Engineer: The target is UPF0235 protein BAL199_14277 from Alphaproteobacteria: MSVITPFQAGPGGVRAAVKVTPKAAADRIRGVVQDEAGVAWLQVSVTAVPEDGRANKAVTALLAKRWRVPKSSIEIVQGTTERRKVLLVRSDDTAALTARLQTWLTSEGTSA

The starting binder is this nanobody: EVQLVESGGGVVQPGRSLRLSCAASGFTFSKSIMHWVRQAPGKGLEWIGNIDSKGWALYNPSLKSLVTISRDDSTNTLYLQMNSLRAEDTAIYYCARGKSDDYAGTSPDDLGSWGKGTLVTVSS

This is the structural model for those sequences.
Amino acid sequence: MSVITPFQAGPGGVRAAVKVTPKAAADRIRGVVQDEAGVAWLQVSVTAVPEDGRANKAVTALLAKRWRVPKSSIEIVQGTTERRKVLLVRSDDTAALTARLQTWLTSEGTSA
Amino acid sequence: EVQLVESGGGVVQPGRSLRLSCAASGFTFSKSIMHWVRQAPGKGLEWIGNIDSKGWALYNPSLKSLVTISRDDSTNTLYLQMNSLRAEDTAIYYCARGKSDDYAGTSPDDLGSWGKGTLVTVSS
Repeated sequence: MSVITPFQAGPGGVRAAVKVTPKAAADRIRGVVQDEAGVAWLQVSVTAVPEDGRANKAVTALLAKRWRVPKSSIEIVQGTTERRKVLLVRSDDTAALTARLQTWLTSEGTSA
Repeated sequence: EVQLVESGGGVVQPGRSLRLSCAASGFTFSKSIMHWVRQAPGKGLEWIGNIDSKGWALYNPSLKSLVTISRDDSTNTLYLQMNSLRAEDTAIYYCARGKSDDYAGTSPDDLGSWGKGTLVTVSS
């Protein structure tokens, strides 16, 4: 019925809650975890260091590729200097994008 | 000095709706991330949700269908709309400013300044 999801539709696009592990051995998507409040976060690791926006750039590039959206459509809207970030993926059709990202999550984004 | 003053609490019947307000001063409200938290009698703090400077809200999933957070930057006021209230929603409701204008967090530990709270009692 309800799916644990890091995605939230809203004005201008879809927000994605992402928890970043910088300086990892590989760039990869590691599934979804819930925090103490029950909010879902997509775990993402990148090899880039967390300095001078390098980790942020690597996260944006990885997710743009995996979500098949333009890199320019992704903006970090919260947590620029934090490991827990909120991204906005801009879209003219937020319902369609939300549905597509949910499908992506259940088929590709939920790995142990 | 940061001040957060909640209002709009009181006694309401189950099934009714209520809107709480939080008047803010002493900081740049329009750049802030603001939160609502509640504490039921004998219980710990429960994070309700937050709203960022662009008006995007994030909610505790267990409460998402019951609440709406909004803000009015022209009056420095944060709002919590609650619908279909139940006895279990009886609590002191607090507004709070996040520790950072860039990072929201979802835990009471991520919060800096707090209001004194307003009591909502849901009772028939």

Where do they meet?

Analyst: The binder's CDR loops and some framework residues cover a face of target strands carrying R15, D35, V39, E75, Q78 and L88, along with the target loop from G79 to E82. Numbering runs sequentially along each chain, not by an antibody scheme. All structures and effects on binding here are computed, not measured.

Engineer: Binder W56, in CDR2, rests against target R15 and L88. What does W56->D do?

Analyst: That variant is far less likely to bind, by the model, and has no reliable pose. Aspartate probably cannot replace the broad ring lying against a leucine and an arginine.

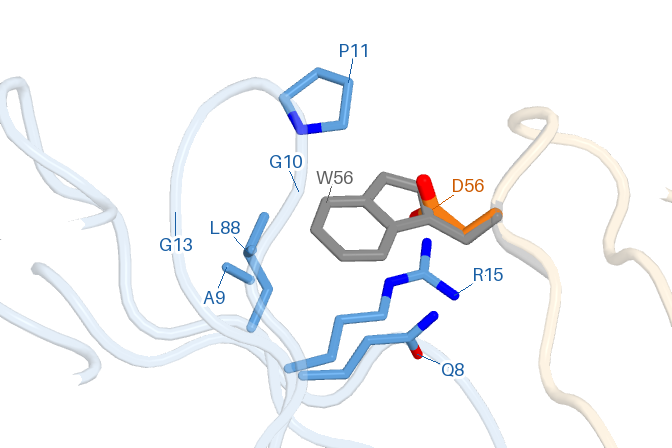
W56->D overlaid on the reference pose, with the old side chain gray, the new one orange and target residues, including R15 and L88, blue. These views use one predicted model apiece and draw its polar contacts as dashes; some don't hold up in repeat predictions, and the text doesn't count them.

Engineer: And W56->Q, replacing that same ring beside target R15 and L88?

Analyst: The calculation strongly disfavors it, and the binder's placement is again uncertain. Glutamine is neutral, so lost aromatic surface is a likelier common cause than charge.

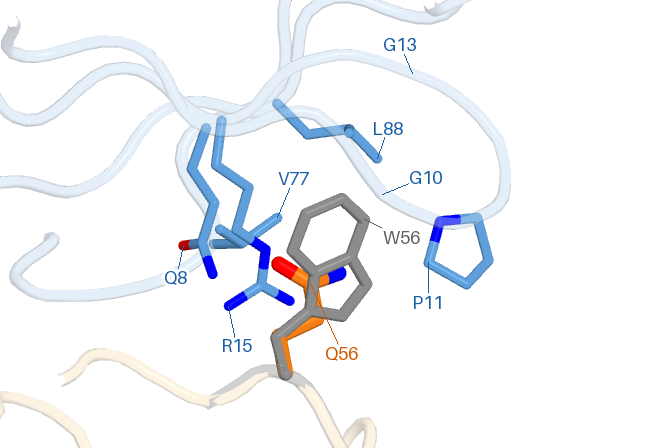
W56->Q overlaid on the reference pose, near target R15, V77 and L88.

Engineer: In CDR3, binder D102 lies against target G79 and T80 and hydrogen-bonds to the backbone from G79 to T81. What about D102->F?

Analyst: It is expected to reduce affinity sharply. No trustworthy pose emerges. Phenylalanine's side chain cannot make those hydrogen bonds and may be too bulky so near the target backbone.

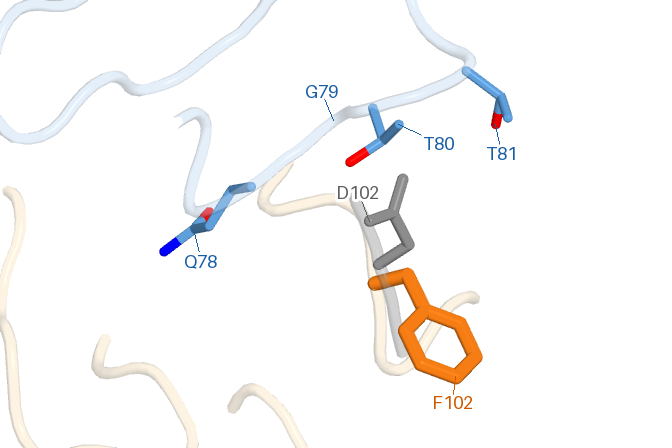
D102->F beside target G79, T80 and T81.

Engineer: How does D102->N fare against that same target loop?

Analyst: Predicted binding is about unchanged, so the starting design stays the reference. Asparagine retains only the backbone-to-backbone hydrogen bond with target G79. This suggests that a small polar shape matters more here than the negative charge.

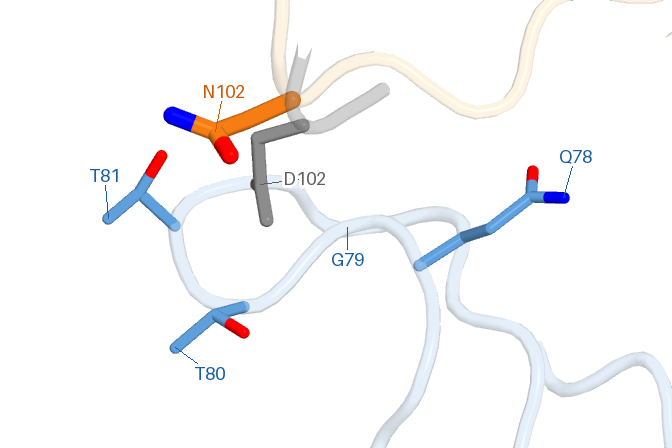
D102->N with target Q78 through T81.

Engineer: Binder T106, also in CDR3, hydrogen-bonds to target D35 and touches V39. What follows from T106->L?

Analyst: The modelled interface deteriorates badly, leaving no dependable pose. Leucine is larger and has no hydroxyl, so it plausibly puts a greasy group beside an aspartate that needs a polar partner.

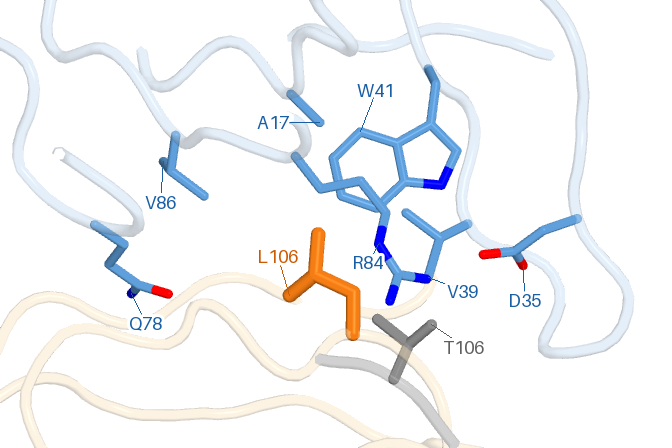
T106->L near target D35, V39 and W41.

Engineer: Nearby, binder A104 sits against target Q78. What happens with A104->H?

Analyst: This is expected to be a weaker binder. The model cannot place it with confidence, so it is only an inference that the imidazole ring crowds a space suited to a methyl group.

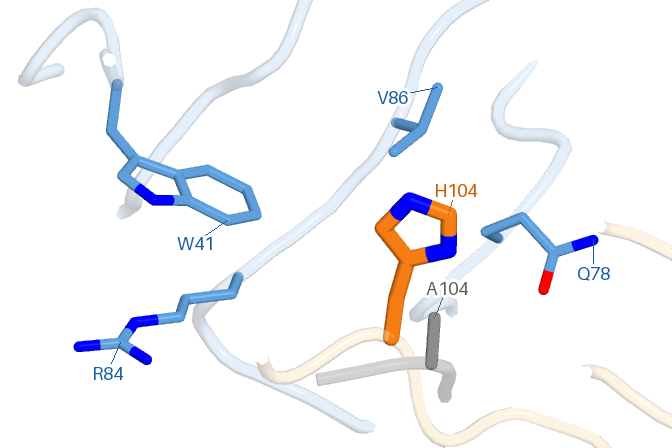
A104->H among target W41, Q78, R84 and V86.

Engineer: Binder K54 in CDR2 forms a salt bridge with target E75. What about K54->Y?

Analyst: The calculation has no real preference, and lysine stays. Tyrosine only grazes target R15, E75 and V77. Binder A104 gains a backbone hydrogen bond to target Q78, while binder D52 loses contact with that glutamine and binder D102 loses some of its hold on target T80 and T81. The salt bridge appears dispensable.

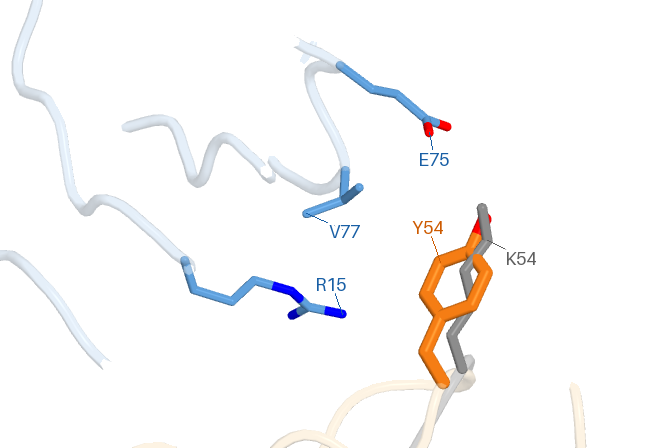
K54->Y beside target R15, E75 and V77.

Engineer: Binder D110 in CDR3 has no consistent contact with the target. What does D110->E give?

Analyst: The mutation is expected to enhance affinity, and this variant becomes the reference. Glutamate keeps the charge and adds a methylene, but it makes no lasting contact either, so the contacts do not explain the gain.

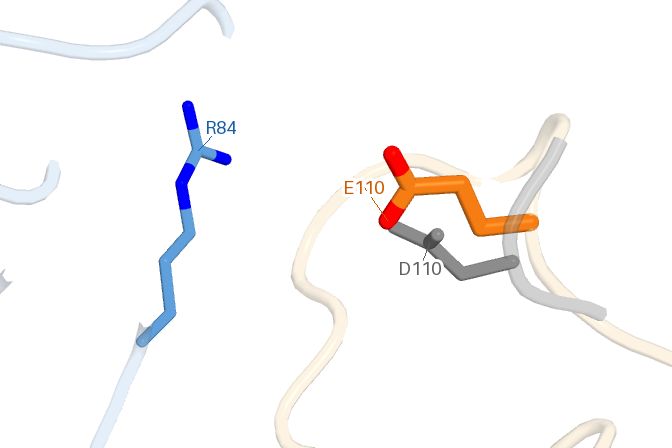
D110->E shown with target R84.

Engineer: With E110 carried forward, consider A57->Y in CDR2, where the binder's alanine just brushes target R15.

Analyst: By the model, that variant is less likely to bind. Tyrosine reaches target P11, but binder framework residue K64 loses its packing against target Q8. Accommodating the ring may shift this edge of the interface.

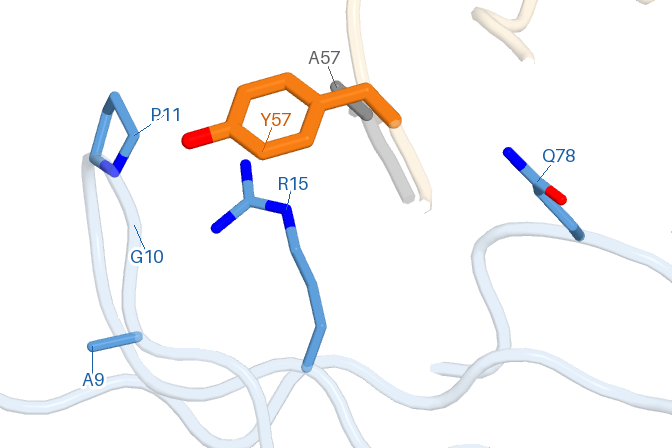
A57->Y near target P11 and R15.

Engineer: What about T106->G, at the binder threonine that hydrogen-bonds to target D35?

Analyst: It is disfavored by the calculation. Glycine only skims target D35, A37 and V39. Binder S100 gains a hydrogen bond to target E82, but binder P61 comes off target G38 and V39, and binder D102 stops packing against target T80. As with leucine, the missing hydroxyl is a likely cause, and glycine may also loosen the loop.

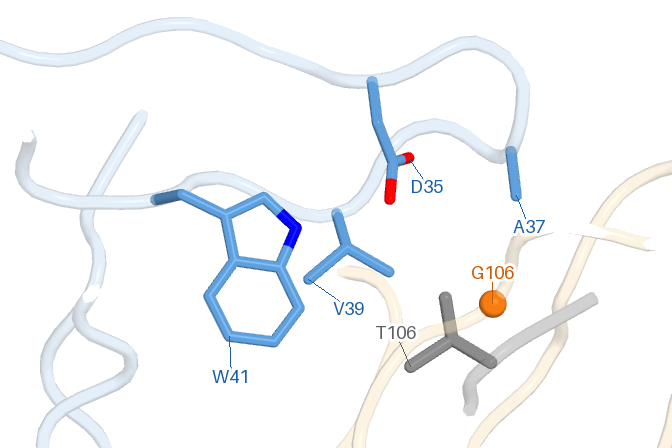
T106->G with target D35, A37 and V39.

Engineer: Binder L58 in CDR2 leans on target Q8. How does L58->Y compare?

Analyst: The modelled interface deteriorates. Tyrosine touches target Q8, R15 and A17 and hydrogen-bonds to the backbone of target P6. However, binder W56, P61 and D102 lose contacts with target V77, G38 and T81, respectively. The local gains seem to cost fit across the rest of the site.

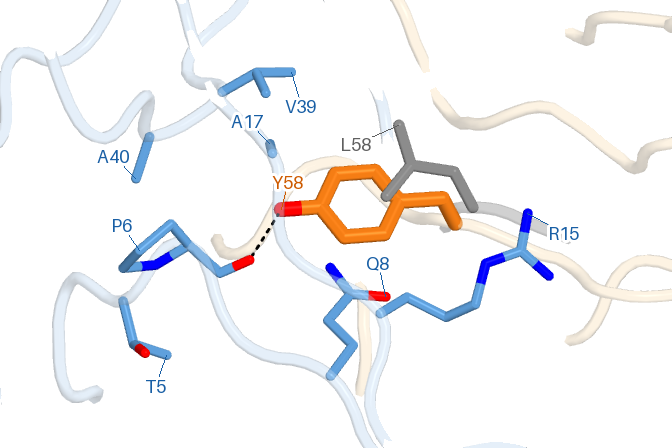
L58->Y among target P6, Q8, R15 and A17.

Engineer: In the reference, binder W56 covers target R15, V77 and L88. What does W56->Y do?

Analyst: This is expected to be a much stronger binder, and it becomes the reference. Tyrosine covers the same residues, preserving the aromatic face that aspartate and glutamine lack. Its smaller ring may fit more comfortably than tryptophan's, though the contacts alone do not account for so large a gain.

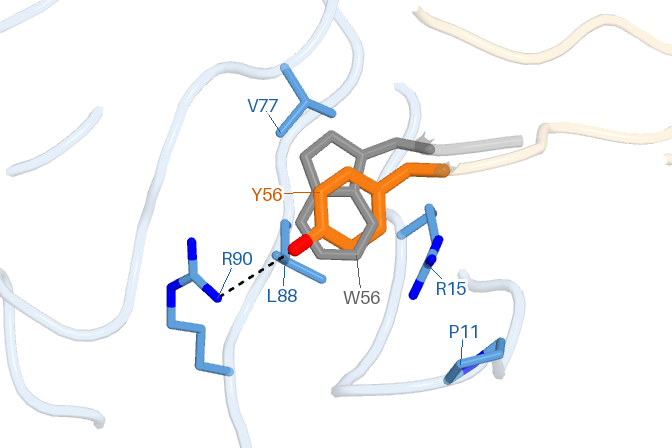
W56->Y against target R15, V77 and L88.

Engineer: The reference now carries W56->Y/D110->E. Binder Y59 in CDR2 hydrogen-bonds through its backbone to target Q8. What about Y59->S?

Analyst: A large drop in affinity is predicted. Serine keeps the backbone bond, so target contacts offer no explanation. The tyrosine ring may support the nanobody's own structure around CDR2.

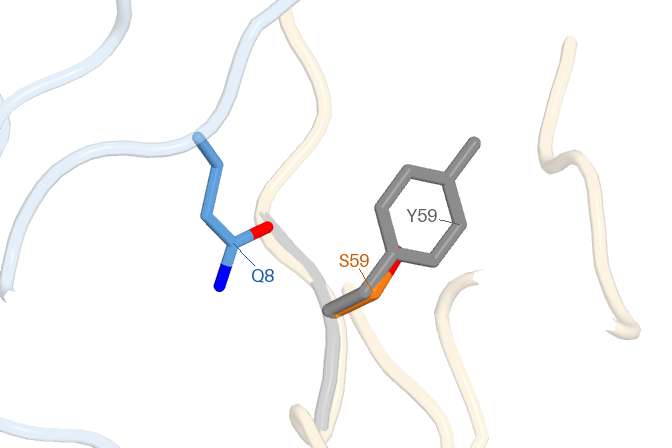
Y59->S beside target Q8.

Engineer: And A104->Y, where the binder's methyl group meets target Q78?

Analyst: The model makes that variant far less likely to bind. Tyrosine contacts target W41 as well as Q78, but binder D102 loses its packing against target T80. Taken with histidine, this suggests that a ring here disturbs how CDR3 settles.

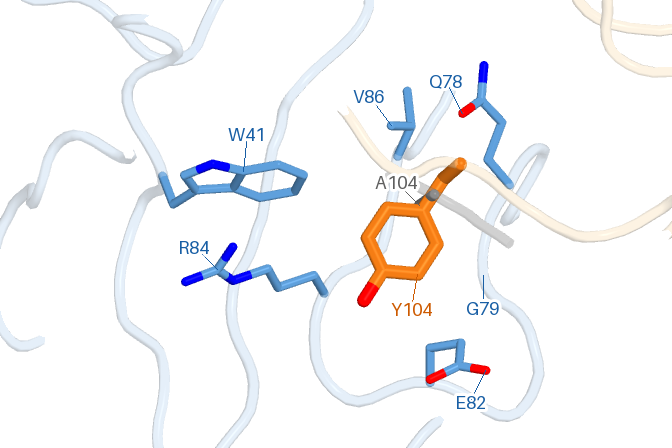
A104->Y near target W41, Q78 and R84.

Engineer: Binder E110 has no regular partner on the target. What comes of E110->G?

Analyst: It is heavily disfavored by the calculation. Glycine has no partner either, and a new hydrogen bond from binder S100 to target E82 does not explain the loss. Glutamate might support the shape of CDR3 or provide longer-range attraction, doing so better than the shorter aspartate.

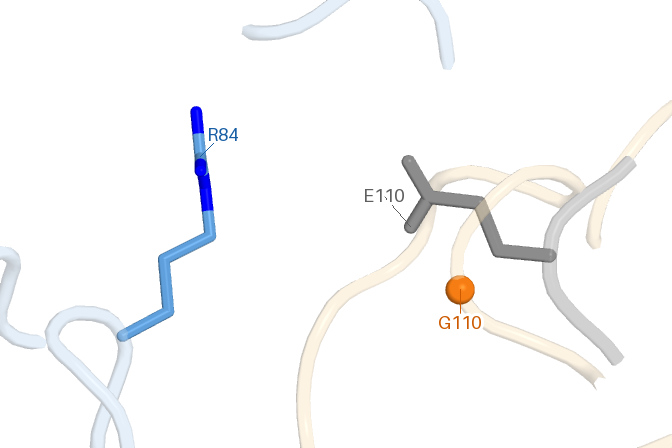
E110->G shown with target R84.

Engineer: Binder Y103 in CDR3 makes only glancing contact with target Q78 in this reference. What about Y103->S?

Analyst: It is about as likely to bind, by the model, so tyrosine stays. Serine hydrogen-bonds to target E82, binder D102 adds a hydrogen bond to target T80, and binder A104 reaches target R84. The ring seems unnecessary, yet the added contacts bring no clear benefit.

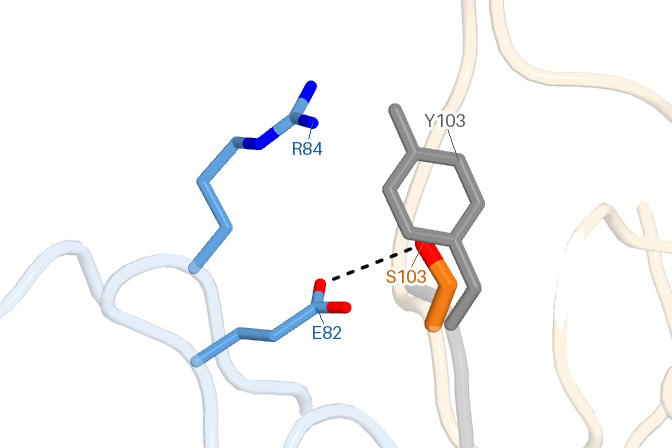
Y103->S beside target E82 and R84.

Engineer: Binder T106 still bonds to target D35 and rests on V39. How does T106->M fare?

Analyst: A far weaker binder is expected. Methionine lies against target V39 and W41, binder Y103 meets target E82, and binder S107 hydrogen-bonds to target E36. The bond to target D35 is gone, though. Leucine, glycine and methionine all lack a hydroxyl, which points to that bond as the important feature.

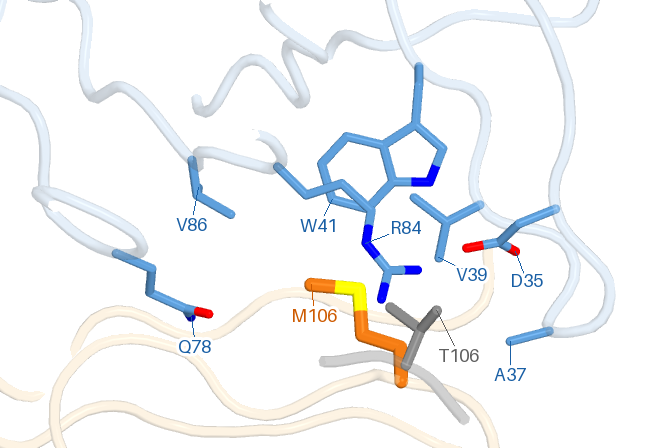
T106->M among target D35, V39 and W41.

Engineer: Its neighbor, binder S107, makes no persistent target contact in the reference. What does S107->G do?

Analyst: That mutation is expected to reduce affinity. Glycine does not engage the target either, so contacts give no reason. Extra flexibility in CDR3 is one possibility.

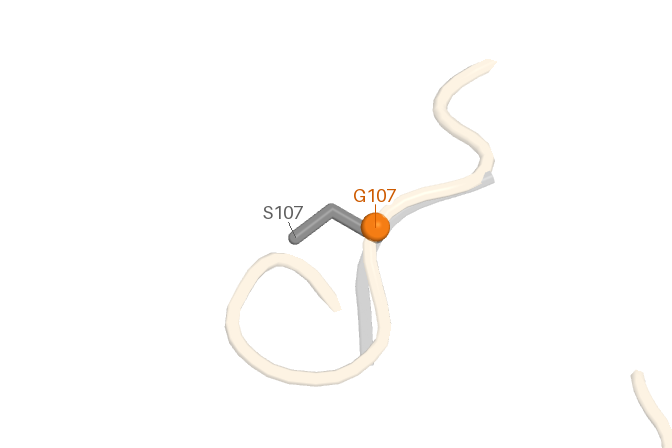
S107->G, with no target residue close enough to draw.

Engineer: What about Y56->R, replacing the binder ring that lies over target R15, V77 and L88?

Analyst: The modelled interface deteriorates severely, with no convincing pose. Arginine gives up the aromatic ring and may repel target R15. Acidic, neutral polar and basic replacements all fare poorly here, consistent with a need for aromatic packing.

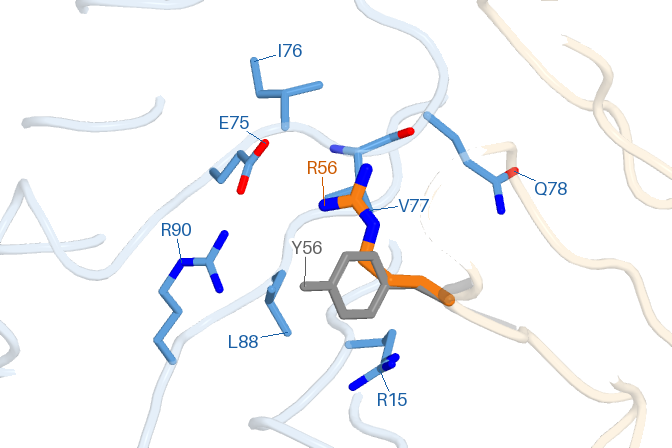
Y56->R overlaid on the reference pose, near target R15, V77 and L88.

Engineer: Which design comes out best overall?

Analyst: The one carrying W56->Y/D110->E, which has a confidently predicted interface and is expected to be a much stronger binder than the start: EVQLVESGGGVVQPGRSLRLSCAASGFTFSKSIMHWVRQAPGKGLEWIGNIDSKGYALYNPSLKSLVTISRDDSTNTLYLQMNSLRAEDTAIYYCARGKSDDYAGTSPDELGSWGKGTLVTVSS

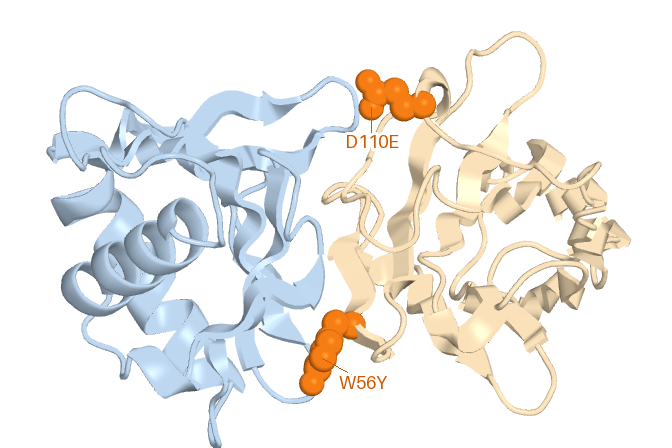
The whole final complex, with the target pale blue, the binder pale orange and binder side chains Y56 and E110 as orange spheres.

Engineer: What does this target want from a binder?

Analyst: The predictions favor an aromatic residue at binder position 56 over target R15, V77 and L88, with tyrosine ahead of tryptophan. In CDR3, they favor aspartate or asparagine at 102 against the target backbone around G79, a small alanine at 104 against target Q78, and threonine at 106 to hydrogen-bond with target D35. They also favor keeping binder Y59, S107 and E110, whose side chains may contribute indirectly. Binder positions 54 and 103 each tolerate the one replacement examined.

The changes to avoid in the binder, by the model, are nonaromatic polar residues at 56, rings at 102 or 104, tyrosine at 57 or 58, loss of the hydroxyl at 106, and glycine at 106, 107 or 110. A larger side chain that adds contacts of its own is generally disfavored when it costs the packing and hydrogen bonds already in place.